# Mutating a minibinder against ClpS

The target is a bacterial adaptor protein ClpS core domain-containing protein.

Target sequence: MNAIGIPELLERSAHQTQGAGRHRVVIHNNDTTSYEDVIMILIAATGCDTQEAVIETWEAHTFGQANVHFADVSECEDVALVISSIGVRTEVLPEWND

Starting binder: RKKLEEFLEFLLVAVELLGGRVTVEVEKESDDLYTIYFIDDESGDYFPILFEDDDADDLKDEIEYALDENFPNVKFKFKNQ

Modelled complex:
């Protein structure tokens, strides 16, 4: 038992609790918001390029939802607020569920 | 037919927002499944999307017609593989 001392263990624990854990922003398919508007809001909210926004928009249409951003909870909430502003149903969820 | 109409609408928006200097290449993966590649004419970078429709015999002709009507400078290729 040579790697685990009390100070090192406390330091890892503090580091883990500093972030609430990694989160994801999920958008849901929306039959009333145009593809163009969804693509443009994704770029504005997440800073992704057009190719990524096109892919994510089609994924949401095809499969009902798409993951569009991964960050800490605070950043994800900011992103979700921007996307929701045009009426796209958006959730912030932990990156892993269960 | 509705799936095809929704796809064609999306295709035209995507081509417009990508700047219209793209090649659209469609590869038939199976009877019901197609991969649509958007290829940047300048850099050669590309990305795919999937389209699934069990009644898409018209897909090639419909895409070609939509692109010729709206973006005549966009190149279109269709592959049966």
């Amino acid at each position: 038992m040579n790697a685990i001392g009390i100070p090192e263990l406390l330091e890892r624990s503090a580091h883990q609790t500093q972030g609430a854990g990694r989160h994801r922003v999920v958008i849901h398919n929306n039959d009333t918001t145009s593809y163009e508007d969804v693509i443009m809001i994704l770029i504005a909210a997440t800073g992704c390029d057009t190719q990524e926004a096109v892919i994510e928009t089609w994924e949401a249409h095809t499969f009902g939802q798409a993951n569009v951003h991964f960050a800490d909870v605070s950043e994800c909430e900011d992103v979700a607020l921007v996307i929701s502003s045009i009426g796209v149903r958006t959730e912030v969820l932990p990156e892993w569920n269960d | 037919r509705k799936k095809l109409e929704e796809f064609l609408e999306f295709l035209l928006v995507a081509v417009e927002l990508l700047g219209g200097r793209v090649t659209v290449e469609v590869e038939k993966e199976s009877d019901d499944l197609y991969t649509i590649y958007f290829i940047d004419d300048e850099s050669g970078d590309y990305f795919p999307i999937l389209f699934e429709d069990d009644d898409a015999d018209d897909l090639k002709d419909e895409i070609e017609y939509a692109l010729d009507e709206n973006f005549p400078n966009v190149k279109f290729k269709f592959k049966n593989q």

The structures here are computed, and every effect on binding is a prediction drawn from them rather than a measurement.

## Helix 1 and strand 3

What does E9M+F47Q do to the starting binder?

Prediction: The model finds this mutant much less likely to bind. In strand 3, F47 rests against target Q51, V54 and I55, whereas Q47 keeps only I55. In helix 1, M9 hardly reaches target Y35, which E9 lay against. Binder L18 and F38 gain contacts with target Q51, apparently too little to compensate. Losing the aromatic ring may be the larger cost, but the mutations are not separated here.

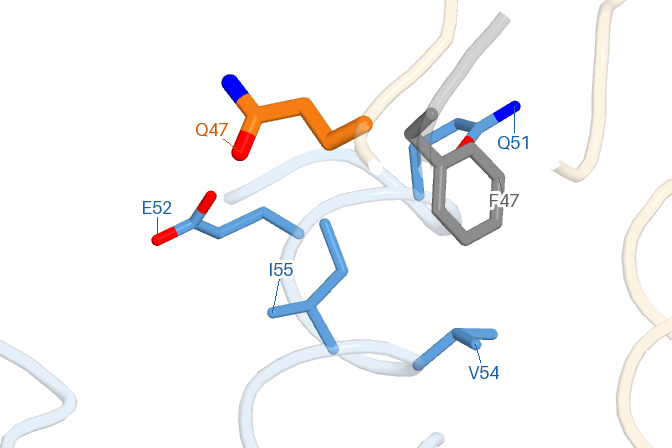
F47Q beside target Q51, E52, V54 and I55, with the old side chain gray, the new one orange and target residues blue. Here and below, any dashes link polar atoms that lie close in one sampled model; the text follows the consensus of the predictions, so the two can differ.

How does E6M+F10R, both in helix 1, fare?

Prediction: Binding is far less likely, by the model. E6 hydrogen-bonds to target H61, and F10 sits among target Y35, V54, T57 and W58. The mutant cannot be placed reliably, so its contacts are unknown. Methionine lacks the carboxylate, and arginine would bring a charge into a largely nonpolar site; either could hurt.

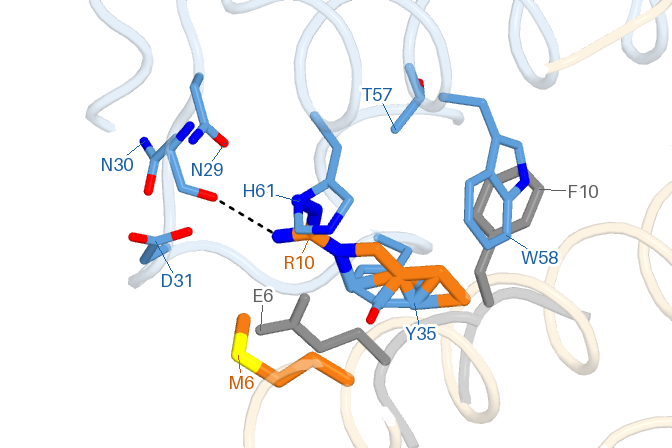
E6M+F10R with nearby target residues, including Y35, T57, W58 and H61.

What about E6D+F7H at the same end of the helix?

Prediction: This mutant is much less likely to bind in the model. D6 still hydrogen-bonds to target H61 and also bonds to target Y35, while H7 lies against target W58 as F7 did. The contacts do not explain the drop, though a smaller, more polar ring may cover tryptophan less well.

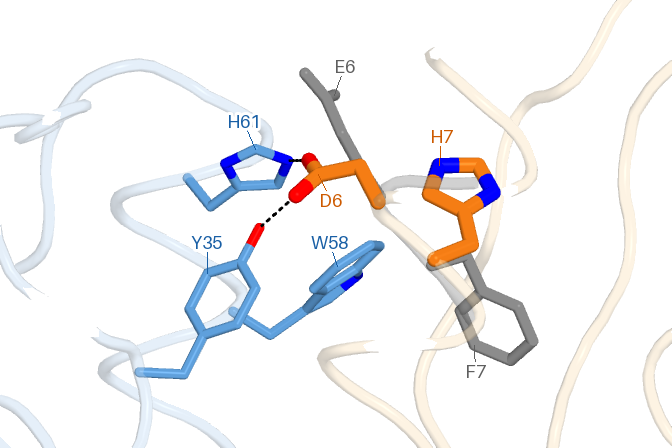
E6D+F7H with target Y35, W58 and H61.

What happens with E16K+L50P?

Prediction: By the model, the mutant is more likely to bind, and it becomes the running best. E16 in helix 1 has no lasting target contact, but the oppositely charged K16 forms a salt bridge with target E36. In strand 3, P50 keeps the backbone hydrogen bond that L50 made to target W58 and adds packing against W58 and F63. Proline's ring often pairs well with aromatic faces, although this mutant alone cannot assign the credit.

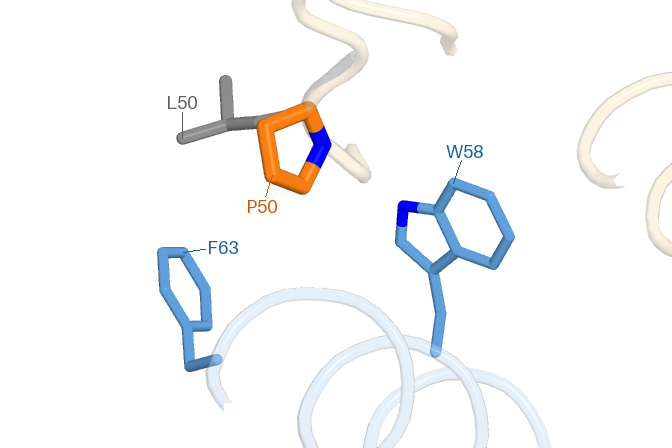
L50P next to target W58 and F63.

## Strand 1 and a loop

With E16K+L50P carried forward, what does E27V in strand 1 do?

Prediction: The mutant is about as likely to bind as the running best, by the model, and is not kept. Neither side chain holds a contact with the target, which probably explains why removing the charge matters so little.

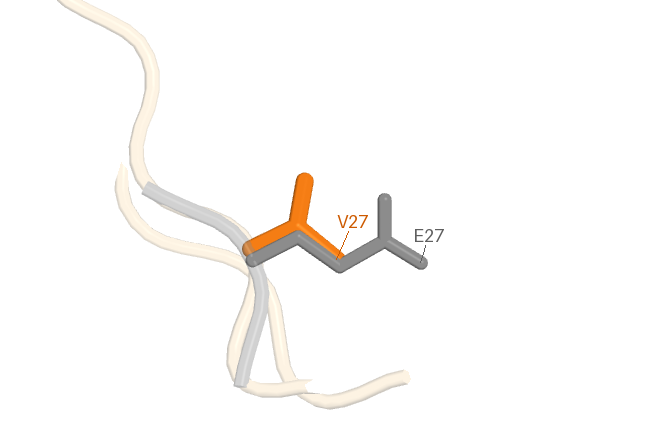
E27V, with no target residue close enough to draw.

And S43T, in a binder loop?

Prediction: The modelled chance of binding is essentially unchanged, so S43 stays. Threonine keeps the hydroxyl and adds a methyl group, but neither residue engages the target consistently.

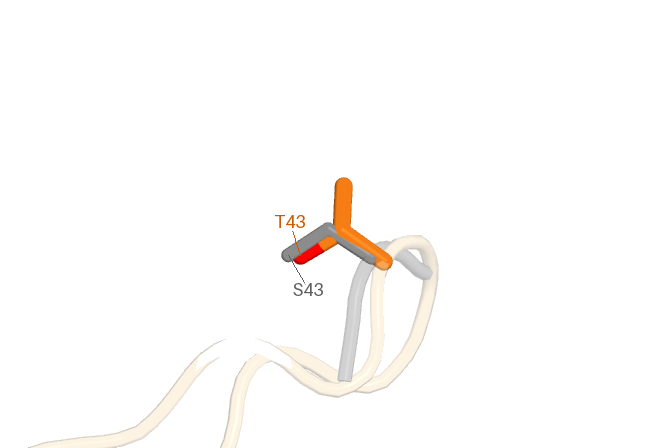
S43T, with no target residue within drawing range.

## The helix face and its neighboring strand

How does E9D in helix 1 compare?

Prediction: The model rates binding about equally likely, and E9 remains. The shorter aspartate only grazes target Y35, where glutamate lay against it. That contact therefore seems dispensable, which hints that F47Q was the costlier half of E9M+F47Q.

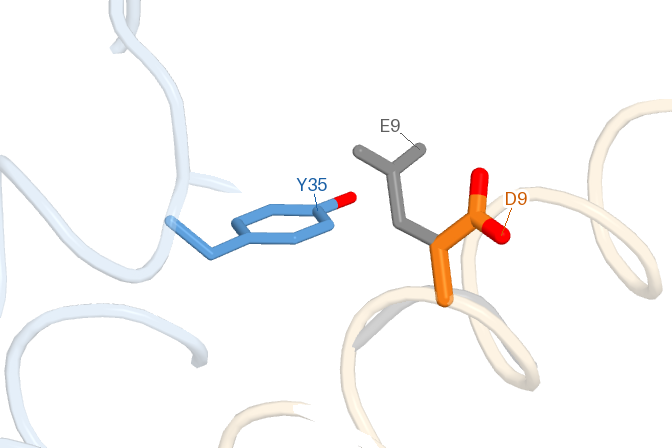
E9D beside target Y35.

What follows from L17H+I49A?

Prediction: Binding becomes much less likely in the model. In helix 1, L17 lies against target E36, I39 and M40. H17 hydrogen-bonds to E36, keeps I39 and trades M40 for target T50. In strand 3, A49 still touches target W58, with less bulk than I49. Binder E6 also loses target H61, and binder F10 loses target T57. Together, the mutations may remove nonpolar support that keeps the helix seated.

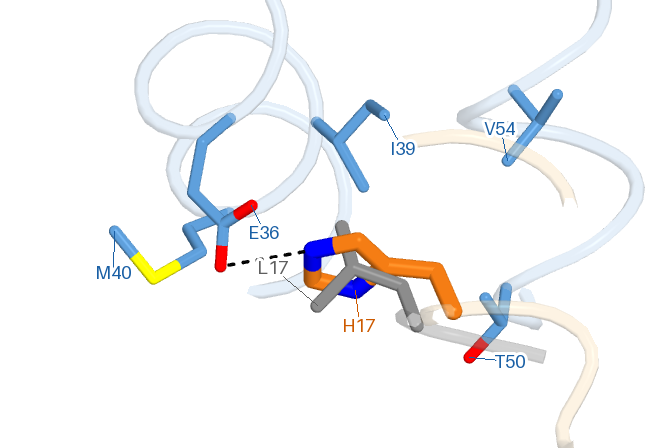
L17H among target E36, I39, M40, T50 and V54.

What does the model make of F10R+P50F?

Prediction: It judges this mutant far less likely to bind. No dependable bound arrangement emerges to compare with F10's nonpolar site or P50's fit against target W58 and F63. Both F10R mutants behave this way, which casts suspicion on the arginine, though each carries a second mutation.

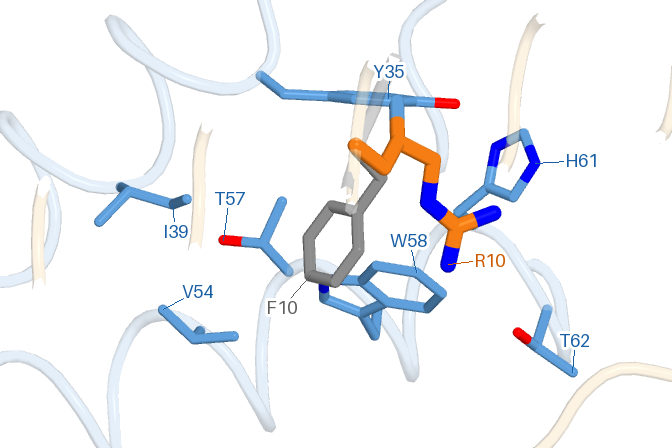
F10R with surrounding target residues, including Y35, V54, T57 and W58.

What is the effect of A14G, within helix 1?

Prediction: The mutant is much less likely to bind, by the model. The methyl group of A14 touches target V54, and glycine loses that contact; new packing between binder K16 and target E36 does not make up for it. Glycine probably leaves a gap and may also loosen the helix.

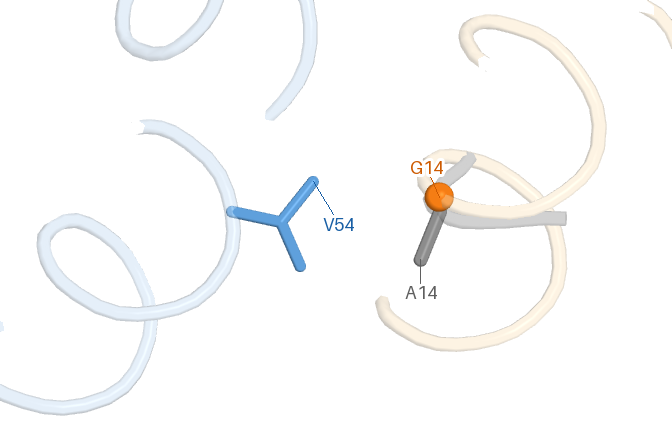
A14G opposite target V54.

## The N-terminus and helix 1

What does R1D do at the binder's N-terminus?

Prediction: In the model, this mutant is more likely to bind, making it the new running best. Neither residue has a persistent target contact, so the interface does not explain the gain. Aspartate may stabilize the start of helix 1, where a negative charge is generally favorable.

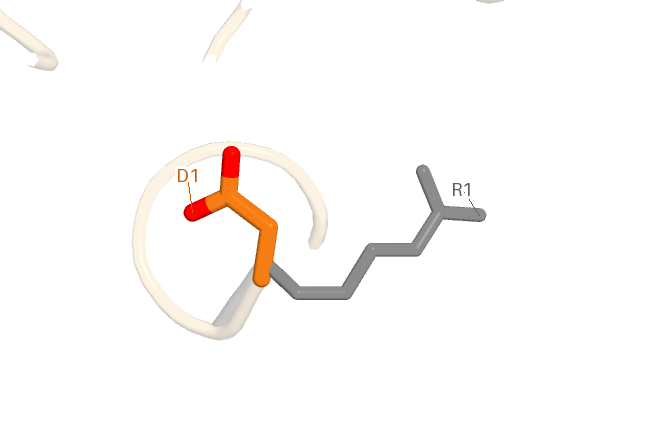
R1D, with no target residue near enough to show.

On top of R1D+E16K+L50P, how does K16S fare?

Prediction: The model sees little difference in the likelihood of binding, and K16 is retained. Serine gives up the salt bridge to target E36 and makes no steady contact in its place. The bridge thus seems to add little. The earlier gain may instead have come from P50, or from removing E16's negative charge near target E36.

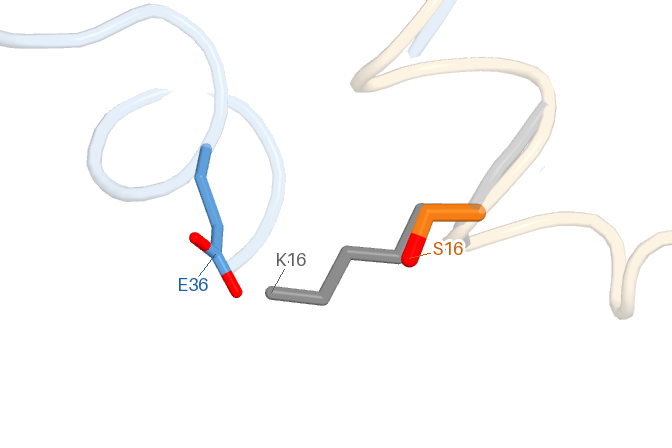
K16S beside target E36.

## Around the binder's aromatic residues

What happens with F47Y in strand 3?

Prediction: Binding is less likely, by the model. Y47 keeps target Q51 and I55 but loses target V54, as Q47 did. Binder L18 picks up target Q51 and binder I49 picks up target I55, without rescuing the result. The added hydroxyl may shift the ring away from its nonpolar seat.

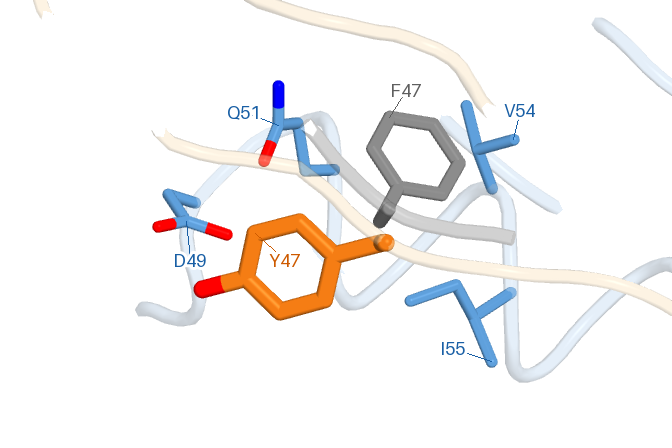
F47Y with target D49, Q51, V54 and I55.

And F10W in helix 1?

Prediction: The model considers this mutant less likely to bind. W10 keeps target Y35, V54 and W58 and hydrogen-bonds to the V54 backbone, but loses target T57. Binder I49 and F51 gain packing on target I55 and W58, respectively. Meanwhile, binder E6 loses a backbone hydrogen bond to target Y35, and binder P50 leaves target F63. The larger ring seems to fit only by disturbing its neighbors.

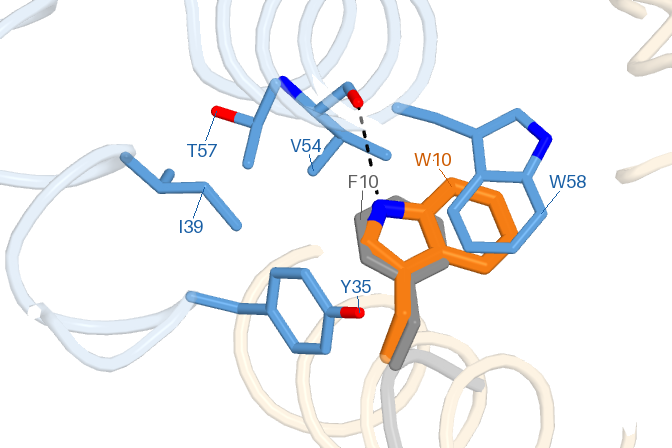
F10W among target Y35, I39, V54, T57 and W58.

How does L18G+F47L compare?

Prediction: This mutant is far less likely to bind in the model. G18, in helix 1, loses leucine's contact with target T50, and binder E6 loses its backbone bond to target Y35. L47 retains target Q51 and I55 but, like the other replacements there, misses target V54. Both mutations shrink the nonpolar surface, and their shares of the loss cannot be separated.

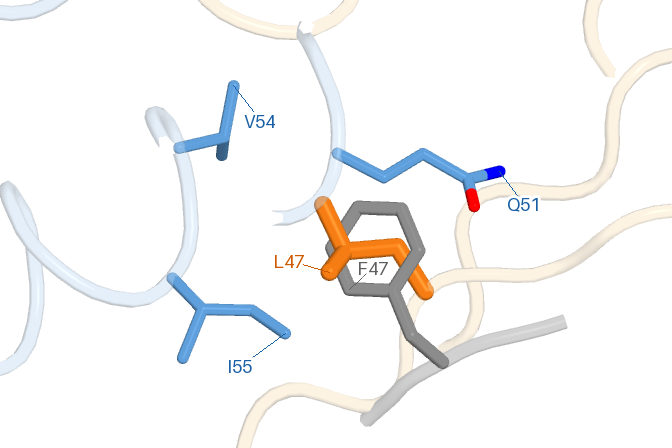
F47L against target Q51, V54 and I55.

What about F51Y in strand 3?

Prediction: By the model, binding is about as likely as before, so F51 stays. Either ring only brushes target W58, suggesting that this position has room for a hydroxyl but gains nothing from it.

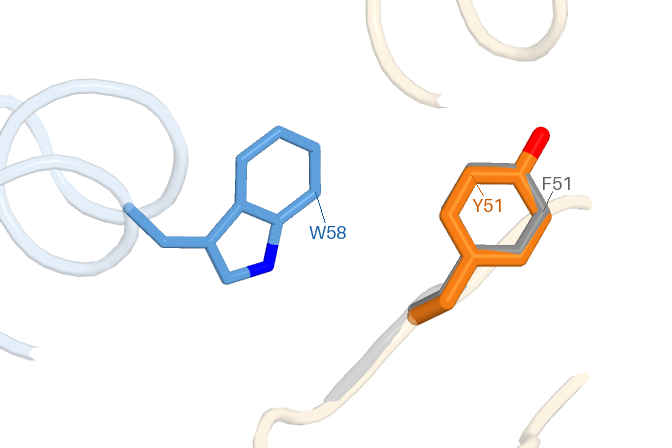
F51Y near target W58.

## The resulting binder

The best design overall carries R1D+E16K+L50P. It is predicted to be more likely to bind than the starting binder, and its interface is modelled with confidence.

Final sequence: DKKLEEFLEFLLVAVKLLGGRVTVEVEKESDDLYTIYFIDDESGDYFPIPFEDDDADDLKDEIEYALDENFPNVKFKFKNQ

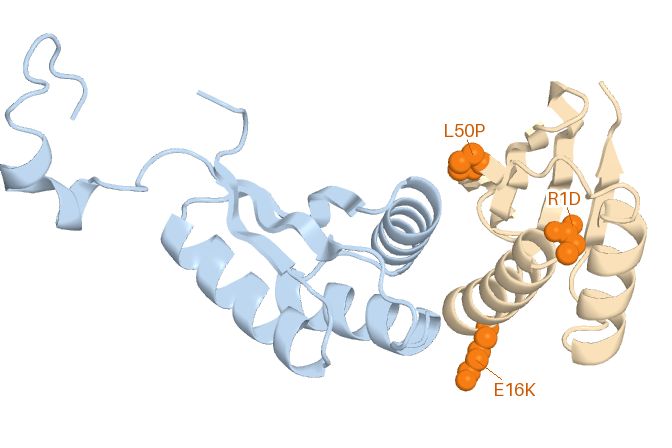
The final complex, with the target pale blue, the binder pale orange and side chains that differ from the start as orange spheres.

## What this target wants

The predictions favor a close nonpolar fit against the target's helices. Binder position 10 is best served by phenylalanine, set among target Y35, V54, T57 and W58. So is position 47, where only phenylalanine, of the residues tried, reaches target V54 as well as Q51 and I55. Alanine at binder position 14 completes the packing on V54.

Around that core, the favored design covers target W58 with F7 and I49, holds the backbone bond to W58 with P50, and reaches target H61 with E6. Binder V13, L17 and L18 extend the nonpolar face toward target Y35, I39 and T50. Support for these choices is less direct, since they were changed only in pairs or, for V13, not at all. Aspartate is preferred to arginine at binder position 1, while positions 9, 16, 27, 43 and 51 each tolerate a substitution.

The model argues against glycine on the helix's contact face, larger rings at 10 or 47, and probably charged or polar replacements within the nonpolar patch. An extra hydrogen bond does not appear to repay lost packing.